Supplementary Note: Side-chain edits in a helical minibinder directed at the kinetochore protein SPC25

The surface considered here poses a mixed chemical problem. A greasy groove, lined by leucine, isoleucine, valine and aromatic side chains, calls for nonpolar groups that fill it, yet its rim carries both acidic and basic residues, so a binder must also place charge of the correct sign at each edge. The target was SPC25 from Cyberlindnera fabianii, possibly represented by a single domain; in other yeasts this protein belongs to the Ndc80 complex, which helps connect chromosomes to spindle microtubules. Nothing was tested at the bench: the structures, like every effect on binding, are a model's predictions.

Target sequence: MSDVQTFDPEVEERLEKVTEKFNQFIARQKTEIIKAKENYTAKDLVKQLKDSALREQELQSQLEREINDANSSESRLSELRLKEKQLADERVSLEKQVSELKDKVEERRKELSKLKENQQRQGELDLPETMVYEQLLGFRIDGIQQDRLRLVFINIDPQDTKKEYSLDLDVSEHFYKILDVSPSLPQRDVDTALTQLNESRDLTHFLKTIRTLFKGL
Starting binder sequence: GRAARRRREEQRRIYVRLLEFMIRALEDFLANVDRDGLDPRSDDGRFGILLMSYFVVDAQVVARRIRELES

Modelled complex:
């Protein structure tokens, strides 16, 4: 990086590309959550369909046994035919509900696509949204020097939720190094967490591990 | 002056590395999801999605600050 002084268009292109990929992933997850809500309702309805179908099968076996065992009266046959008709009507009604849910799922997919477009536009303007995420996560990142990032955790001490716990990362090379931890943590635990981060590239797990270590103080 | 320009340039370089870190974290997350999957209902999945959502928003803020420092 010896020559470039300014914001590299390649970095901006990478940000735009990865943002688009992440937003597509979120839209798929929202669709899967909407599908899982409607698949939860549709899975609840599909489960109700399965439970109702199993029950219908049991009743048909019961009907067949009664017919087979039957020297029974004509009123018993009429009752069983009525039950069979009621179960058939219930099945048709449930199939209609499943079809209607499939239509609602597709409509929600279209709405999710529109929300993705709005989210991209709002992301450029929402500085206060960053603060909301930092509060929800209990975490932020500060750049304090070139190649040195400070990971700051709050909400660690329930008696002082604003007390800051920090870890400094050296990001100059592909493998991260830890430059400082405040307050101090057992070095073995820190080294283990760092090794796992560098092997897996799983920052999410690393941050949860570090938060747990800070809570153990 | 010249000291102010030097301070802006140093701050810009700090922000560029922060931005690159967040972009790399997003790329790694998506690669891990592609390889290993993600359960968005699990605690780990929800935390990961929330963290990456933060990085998307914060990266856009940092990118704007870099552009402001370039002028």

The starting binder, a 71-residue minibinder, was modelled with two helices against the target. From helix 1, Phe21 filled a pocket formed by target Ile141, Leu149, Leu169, Val171, Tyr176 and Leu203, while Ile14 lay on Gly143 and Gln145 and Arg17 paired with Asp147. From helix 2, Phe47, Leu50 and Leu51 covered the nonpolar ground around target Leu137, and Tyr54 combined ring contacts with hydrogen bonds to Glu134 and the backbone of Ile141. Other binder residues leaned on the target's N-terminal segment, around Leu15 to Phe25. Below, "the template" means the best design so far, to which each candidate's edits were applied.

Candidate 1. Per the model, p.Ile14Thr probably impaired recognition of the target, and the template was kept. Ile14, on helix 1, had rested against target Gly143 and Gln145. The variant's pose was too uncertain for its new contacts to be read. Threonine is smaller and more polar than isoleucine, so a loss of nonpolar contact may have contributed.

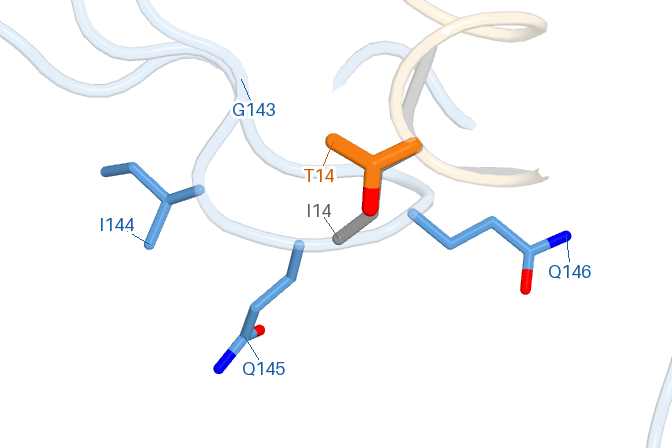
Close-up of p.Ile14Thr, with the old side chain in gray, the new one in orange and target residues Gly143, Ile144, Gln145 and Gln146 in blue. The close-ups each come from a single predicted structure, whose polar contacts are dashed; the description keeps to bonds found in a majority of the models.

Candidate 2. With p.Phe21Thr, p.Glu27Asp, p.Phe29Ile and p.Leu50Gln together, predicted binding worsened greatly, so none was carried forward. Phe21 had filled the pocket between target Ile141 and Leu203, and Leu50, on helix 2, had covered Tyr133 and Leu137. Glu27 had paired with target Arg14, and Phe29 had met Phe25. No reliable pose emerged. Two of the edits put polar groups where nonpolar ones had been buried, a plausible cause, but the shares could not be separated.

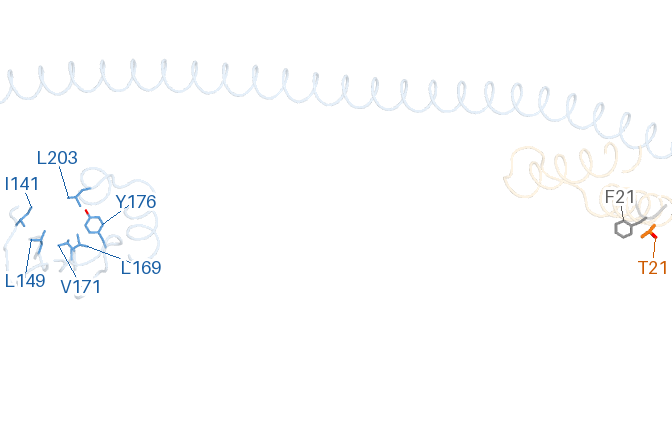
Close-up of p.Phe21Thr, with target residues Ile141, Leu149, Leu169, Val171, Tyr176 and Leu203.

Candidate 3. Our calculations indicated that p.Met22Leu, p.Leu38Phe, p.Phe55Ile and p.Gln60Pro, taken together, strongly disfavored complex formation with the target; the template stood. Leu38, in the loop, had touched target Phe25, and Phe55, on helix 2, had touched Leu203. Met22 had no lasting contact, and Gln60 only grazed Thr19. The variant's placement was unreliable. Proline tends to disrupt helices, so its arrival at helical position 60 may have contributed, although the set did not isolate it.

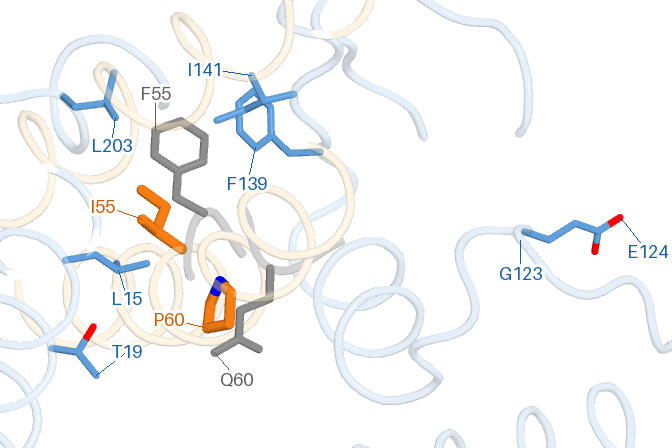
Close-up of p.Phe55Ile and p.Gln60Pro, with target residues Leu15, Thr19, Gly123, Glu124, Phe139, Ile141 and Leu203.

Candidate 4. As long as p.Ile14Tyr, p.Asp58Asn, p.Gln60Trp and p.Arg64Asn were included, the binder was predicted to fall far short of the template, which was retained. Ile14 had again lain on target Gly143 and Gln145. On helix 2, Asp58 had contacted Thr130 with its negative charge close to that of Glu134, while Gln60 and Arg64 had made only fleeting contacts. With no dependable pose for the variant, the contacts did not show which edit did the harm.

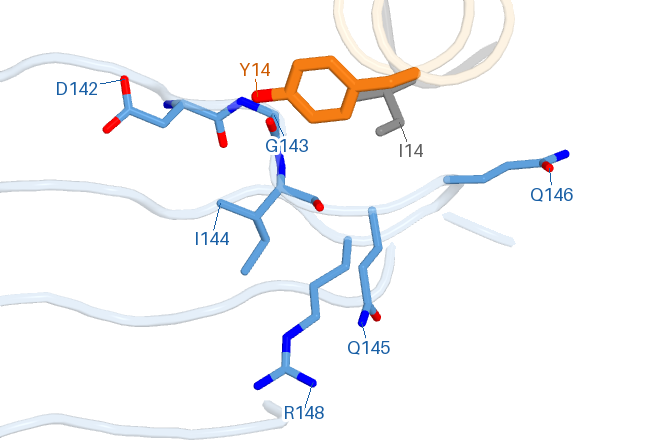
Close-up of p.Ile14Tyr, with the variant laid onto the earlier design's pose and target residues Asp142, Gly143, Ile144, Gln145, Gln146 and Arg148.

Candidate 5. The complex between the target and the p.Ala59Met variant was predicted to bind much more tightly than the template, and Met59 was carried forward. In helix 2, Ala59 had only brushed target Leu15; methionine settled against it, and the modelled pose shifted. A longer nonpolar side chain offers more surface to a leucine, which is the likeliest reason. This one contact did not fully account for so large a gain.

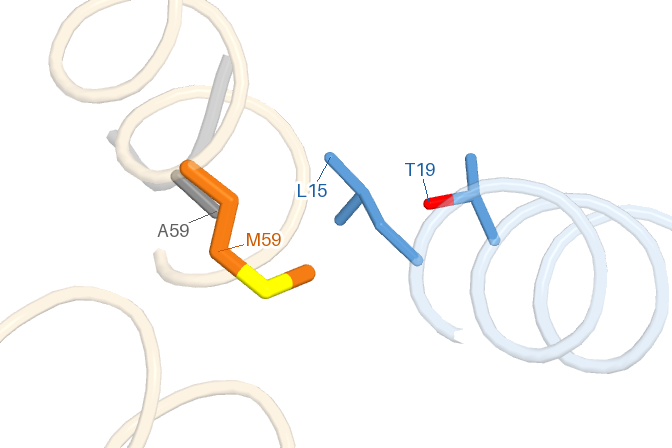
Close-up of p.Ala59Met, with target residues Leu15 and Thr19.

Candidate 6. Per the model, p.Asp34Ala, p.Pro40Phe, p.Val61Ile and p.Glu68Asn together probably enhanced recognition of the target, and all four joined the template. In the loop, Pro40 had met target Gln29, whereas Phe40 lay against Leu94 and Gln97. On helix 2, Ile61 made firmer contact with Asp126 and Thr130 than valine had, and Asn68 gained a contact with Arg121. Position 34 touched nothing lasting before or after. Added nonpolar surface at 40 and 61 may have helped, but the edits were not separated.

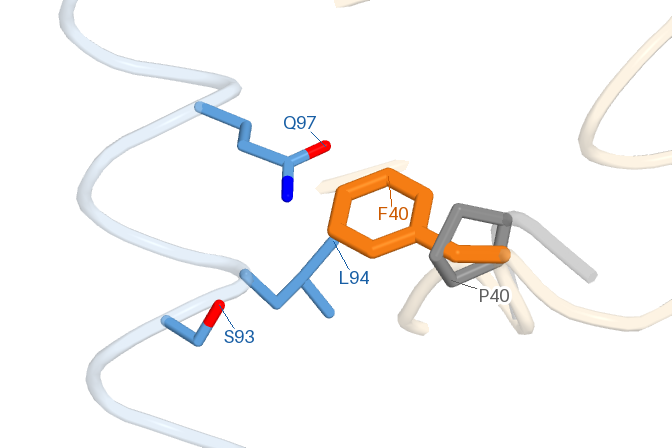
Close-up of p.Pro40Phe, with the old binder laid onto the new pose and target residues Ser93, Leu94 and Gln97.

Candidate 7. With p.Ile14Ala, p.Leu50Gly, p.Val56Leu and p.Arg64Tyr in place, predicted binding worsened, and the template was unchanged. Ala14 still met target Gly143 and Gln145, and Leu56 gained contacts with Leu101 and Lys104. Gly50, however, kept only traces of leucine's contacts with Tyr133, Leu136 and Leu137. Tyr64 touched Glu124 and Leu125 but gave up arginine's salt bridge with Asp126. The combined loss of nonpolar cover and of a charge pair probably outweighed the gains.

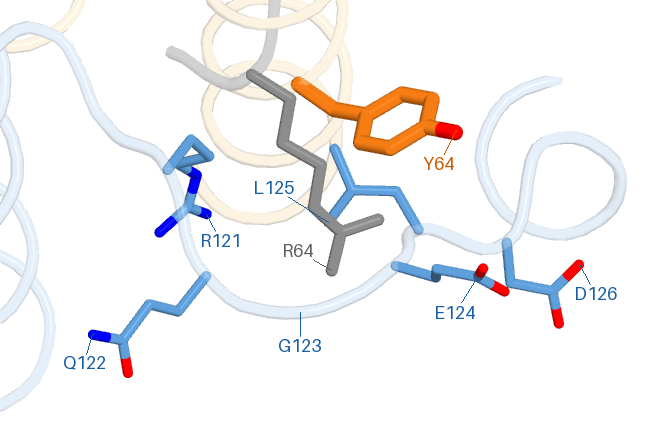
Close-up of p.Arg64Tyr, with target residues Arg121, Gln122, Gly123, Glu124, Leu125 and Asp126.

Candidate 8. Our calculations indicated that p.Tyr54Trp strongly disfavored complex formation with the target; tyrosine was retained. Tyr54, in the middle of helix 2, had touched a surface running from target Thr130 to Ile141 and hydrogen-bonded to Glu134 and to the backbone of Ile141. Trp54 kept most of the ring contacts and formed a hydrogen bond to Thr130, but both original hydrogen bonds disappeared, as did the contact between binder Leu51 and target Leu137. Tryptophan lacks tyrosine's hydroxyl, so lost polar pairing is a likely cause.

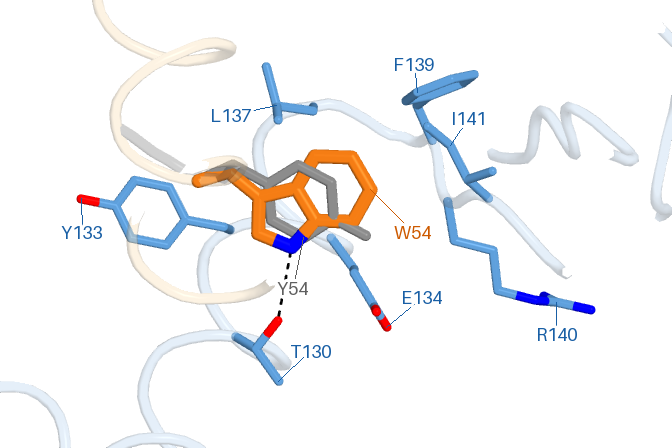
Close-up of p.Tyr54Trp, with the old binder laid onto the new pose and target residues Thr130, Tyr133, Glu134, Leu137, Phe139, Arg140 and Ile141.

Candidate 9. As long as p.Tyr54Leu was included, the binder was predicted to underperform the template, and the edit was dropped. Leu54 still met target Tyr133, Glu134 and Leu137, but contacts with Thr130, Phe139, Arg140 and Ile141 were gone, along with both hydrogen bonds. Elsewhere, binder Arg64 lost its salt bridge with Asp126. Leucine is nonpolar but has neither an aromatic ring nor a hydroxyl, which probably explains why it could not replace tyrosine here.

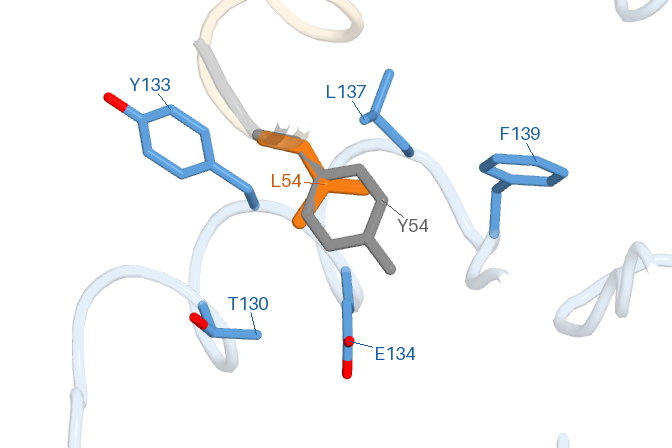
Close-up of p.Tyr54Leu, with the old binder laid onto the new pose and target residues Thr130, Tyr133, Glu134, Leu137 and Phe139.

Candidate 10. The complex between the target and the p.Arg65His variant was predicted to bind far less tightly than the template, so Arg65 remained. Near the end of helix 2, Arg65 had made only slight contact with target Leu127, and His65 lay against Leu125 instead. The larger changes were next door: Arg64 lost its salt bridge with Asp126, and Tyr54 its hydrogen bond to the backbone of Ile141. Histidine is usually less positively charged than arginine, which may have weakened the attraction to this acidic spot.

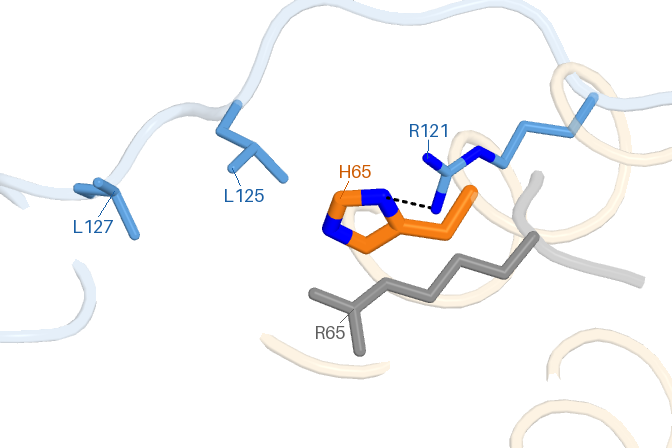
Close-up of p.Arg65His, with target residues Arg121, Leu125 and Leu127.

Candidate 11. Per the model, p.Asn68Arg probably left recognition of the target intact; with no gain, the template kept Asn68. This residue, close to the C-terminal end of helix 2, had touched target Arg121, and Arg68 had no lasting contact. Two arginines carry like charge, which may be why the contact was not kept, but its loss evidently mattered little to the prediction.

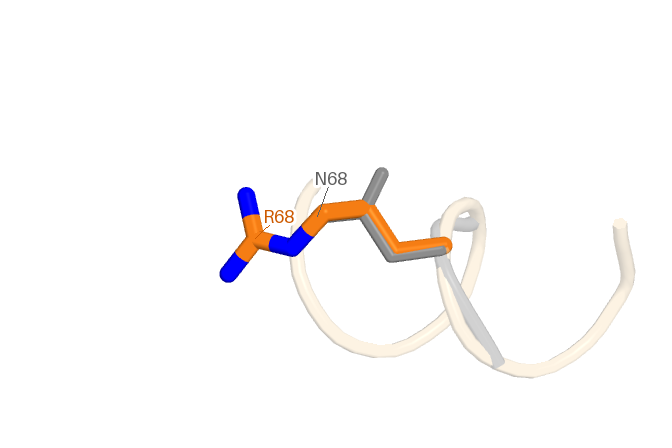
Close-up of p.Asn68Arg, with the old binder laid onto the new pose and no target residue close enough to be drawn.

Candidate 12. With p.Arg17His, p.Met22Gln, p.Leu38Thr and p.Phe47Leu together, predicted binding worsened, and none was adopted. On helix 1, His17 hydrogen-bonded to target Gln146 and Asp147 but lost arginine's salt bridge with Asp147 and its hydrogen bond to the backbone of Val171. Gln22 grazed Ile141 much as methionine had. In the loop, Thr38 lost leucine's contact with Leu94. On helix 2, Leu47 kept Thr204 but lost Leu137, Leu207 and Lys208. Reduced nonpolar cover at 38 and 47 may have contributed.

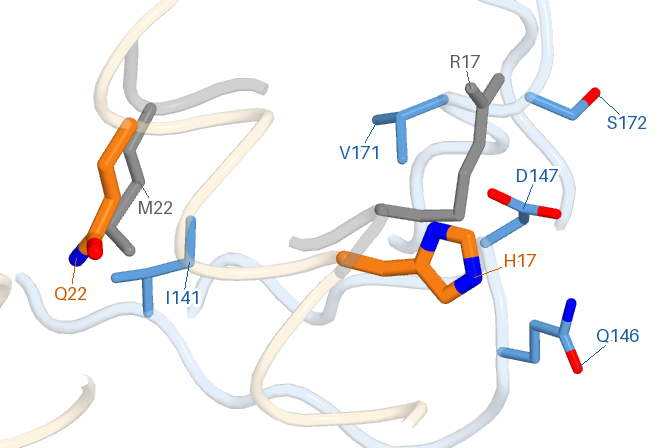
Close-up of p.Arg17His and p.Met22Gln, with target residues Ile141, Gln146, Asp147, Val171 and Ser172.

Candidate 13. Our calculations indicated that p.Leu51Tyr, p.Gln60His, p.Arg64His and p.Arg67Thr, as a set, disfavored complex formation with the target; the template stood. All four lie on helix 2. Tyr51 kept leucine's contacts with target Leu137, Phe139 and Leu207 and added Thr204, but neighboring Phe47 lost Leu137 and Thr204. His60 exchanged Arg109's neighbor Arg108 for Thr19 and Lys116, and Thr67 exchanged Leu115 for Asp3. His64 lost the salt bridge with Asp126, a plausible part of the cost.

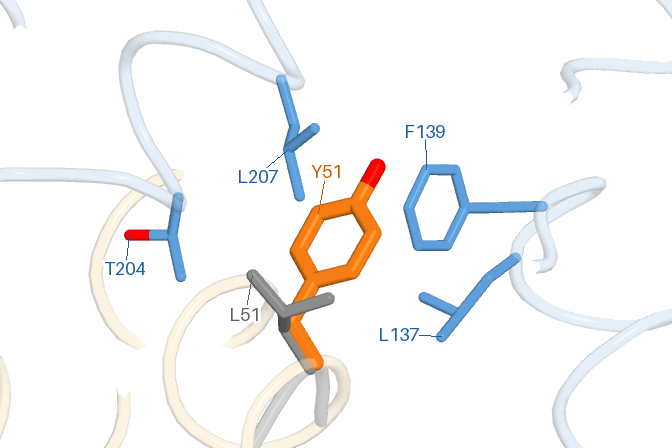
Close-up of p.Leu51Tyr, with the old binder laid onto the new pose and target residues Leu137, Phe139, Thr204 and Leu207.

Candidate 14. As long as p.Arg64Gln was included, the binder was predicted to fall well behind the template, which kept arginine. On helix 2, Arg64 had formed a salt bridge with target Asp126; Gln64 made only passing contact with Gln122 and Gly123. Tyr54 also lost its hydrogen bond to the backbone of Ile141. Glutamine is polar but uncharged, so the missing charge pair is the likeliest reason, and here no other edit clouded the comparison.

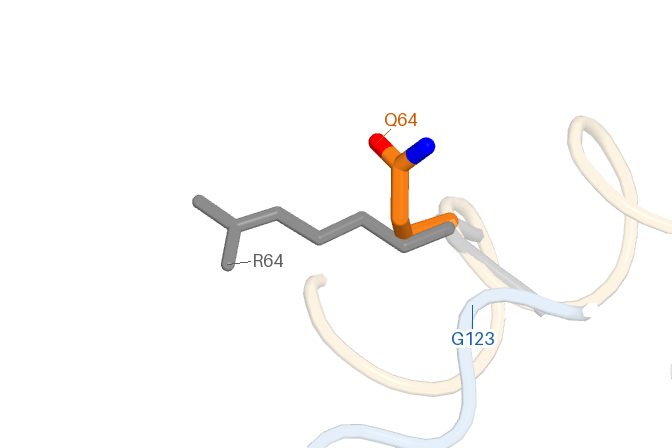
Close-up of p.Arg64Gln, with the old binder laid onto the new pose and target residue Gly123.

Candidate 15. The complex between the target and the p.Asp58Lys variant was predicted to bind more tightly than the template, and Lys58 was carried forward. On helix 2, Asp58 had made only slight contact with target Thr130 and Ile141. Lys58 formed a salt bridge with Glu134, hydrogen-bonded to the backbone of Ile141 and lay against that residue. Replacing a negative charge with a positive one beside a glutamate probably accounts for the gain.

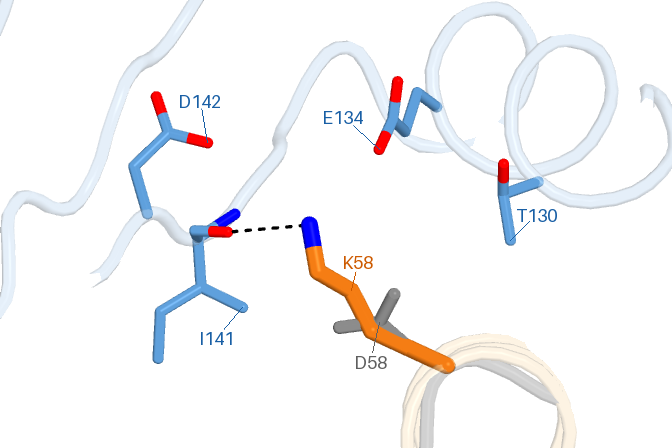
Close-up of p.Asp58Lys, with the old binder laid onto the new pose and target residues Thr130, Glu134, Ile141 and Asp142.

Candidate 16. Per the model, p.Asp28Glu, p.Phe55Ile, p.Val57Glu and p.Gln60Pro together probably impaired recognition of the target, and the template was kept. On helix 1, Glu28 gained a salt bridge with target Arg201. On helix 2, Ile55 lost phenylalanine's contact with Leu203, Glu57 kept Tyr133 but lost Glu129, and Pro60 lost Arg109. The pose shifted, and binder Leu18 and Phe21 both lost Ile141. Placing Glu57 near target Glu129 brought like charges together, one possible cause among several.

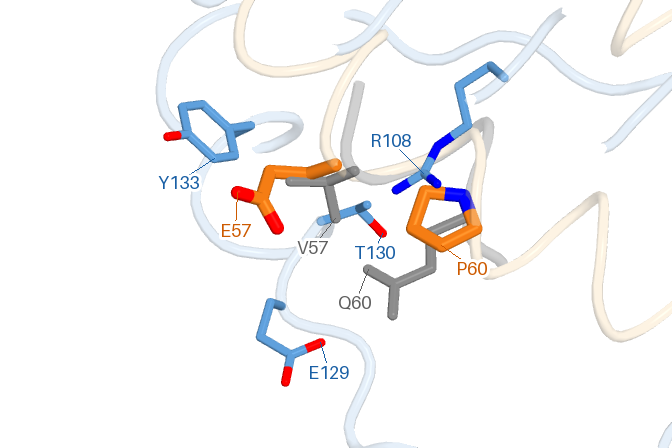
Close-up of p.Val57Glu and p.Gln60Pro, with the old binder laid onto the new pose and target residues Arg108, Glu129, Thr130 and Tyr133.

Candidate 17. With p.Asn68Arg, now on the template carrying Lys58, predicted binding held, and Asn68 was kept. Asn68 had only skimmed target Lys116, and Arg68 again found no lasting partner. The pose shifted, and binder Arg13 and Arg24 lost hydrogen bonds to Gln146 and His174. Why those losses carried no predicted penalty was not evident from the contacts.

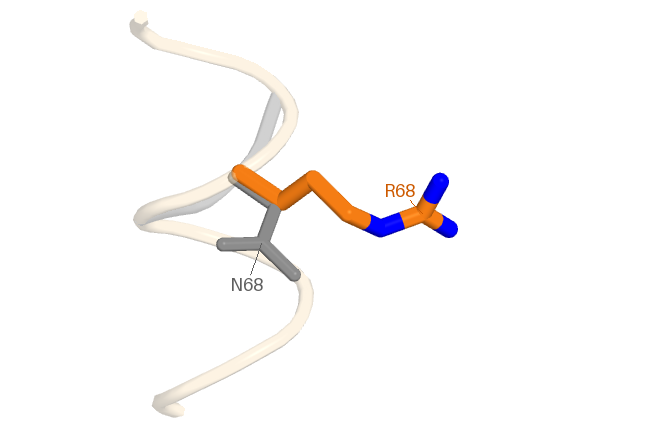
Close-up of p.Asn68Arg on the later template, with the old binder laid onto the new pose and no target residue close enough to be drawn.

Candidate 18. Our calculations indicated that p.Phe40His was neutral toward complex formation with the target, and Phe40 was kept. In this template, the loop residue Phe40 had made only slight contact with target Glu90, and His40 made none that lasted, although the pose shifted. With so little contact at the outset, there was probably little to lose.

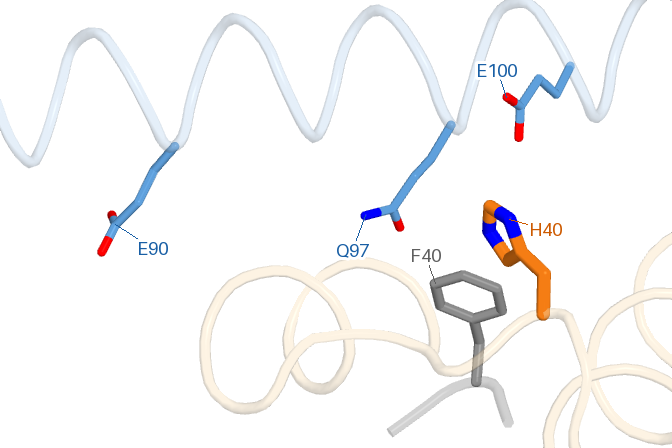
Close-up of p.Phe40His, with target residues Glu90, Gln97 and Glu100.

The best design overall was therefore the template from candidate 15, which combined p.Asp34Ala, p.Pro40Phe, p.Asp58Lys, p.Ala59Met, p.Val61Ile and p.Glu68Asn. It was predicted to bind far better than the starting binder, with a confidently modelled interface.

Final binder sequence: GRAARRRREEQRRIYVRLLEFMIRALEDFLANVARDGLDFRSDDGRFGILLMSYFVVKMQIVARRIRNLES

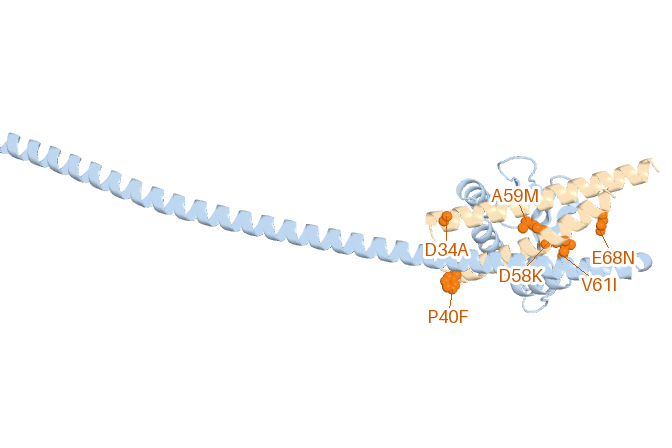
The whole final complex, with the target in pale blue, the binder in pale orange and the side chains that differ from the start shown as orange spheres.

For this target, the predictions favored a nonpolar core with charges matched around it. At the core, Phe21 filled the pocket between Ile141 and Leu203, while Phe47, Leu50 and Leu51 covered the surface around Leu137. Replacements at these positions all accompanied losses, but only within sets, so large nonpolar side chains there are a reasonable preference rather than an isolated result. Ile14 had firmer support: threonine alone was predicted to be worse, and tyrosine and alanine appeared only in losing sets.

Position 54 favored tyrosine, which joined aromatic contact to hydrogen bonds with Glu134 and the backbone of Ile141; neither tryptophan nor leucine was an adequate substitute. Beside it, position 58 favored lysine, whose positive charge suited Glu134. Near Asp126, the predictions favored arginine at both 64 and 65, since a single change at either was costly. Methionine at 59 brought a large predicted gain, though its contact with Leu15 explained only part of it, and that contact was not among the main ones of the final interface.

Positions 40 and 68 were more forgiving: histidine matched phenylalanine at 40, and arginine matched asparagine at 68 on two templates. The predictions advised against polar or undersized residues in the core, loss of positive charge near Asp126, and negative charge beside Glu134. Proline at 60 also merits caution, although it was seen only in losing sets.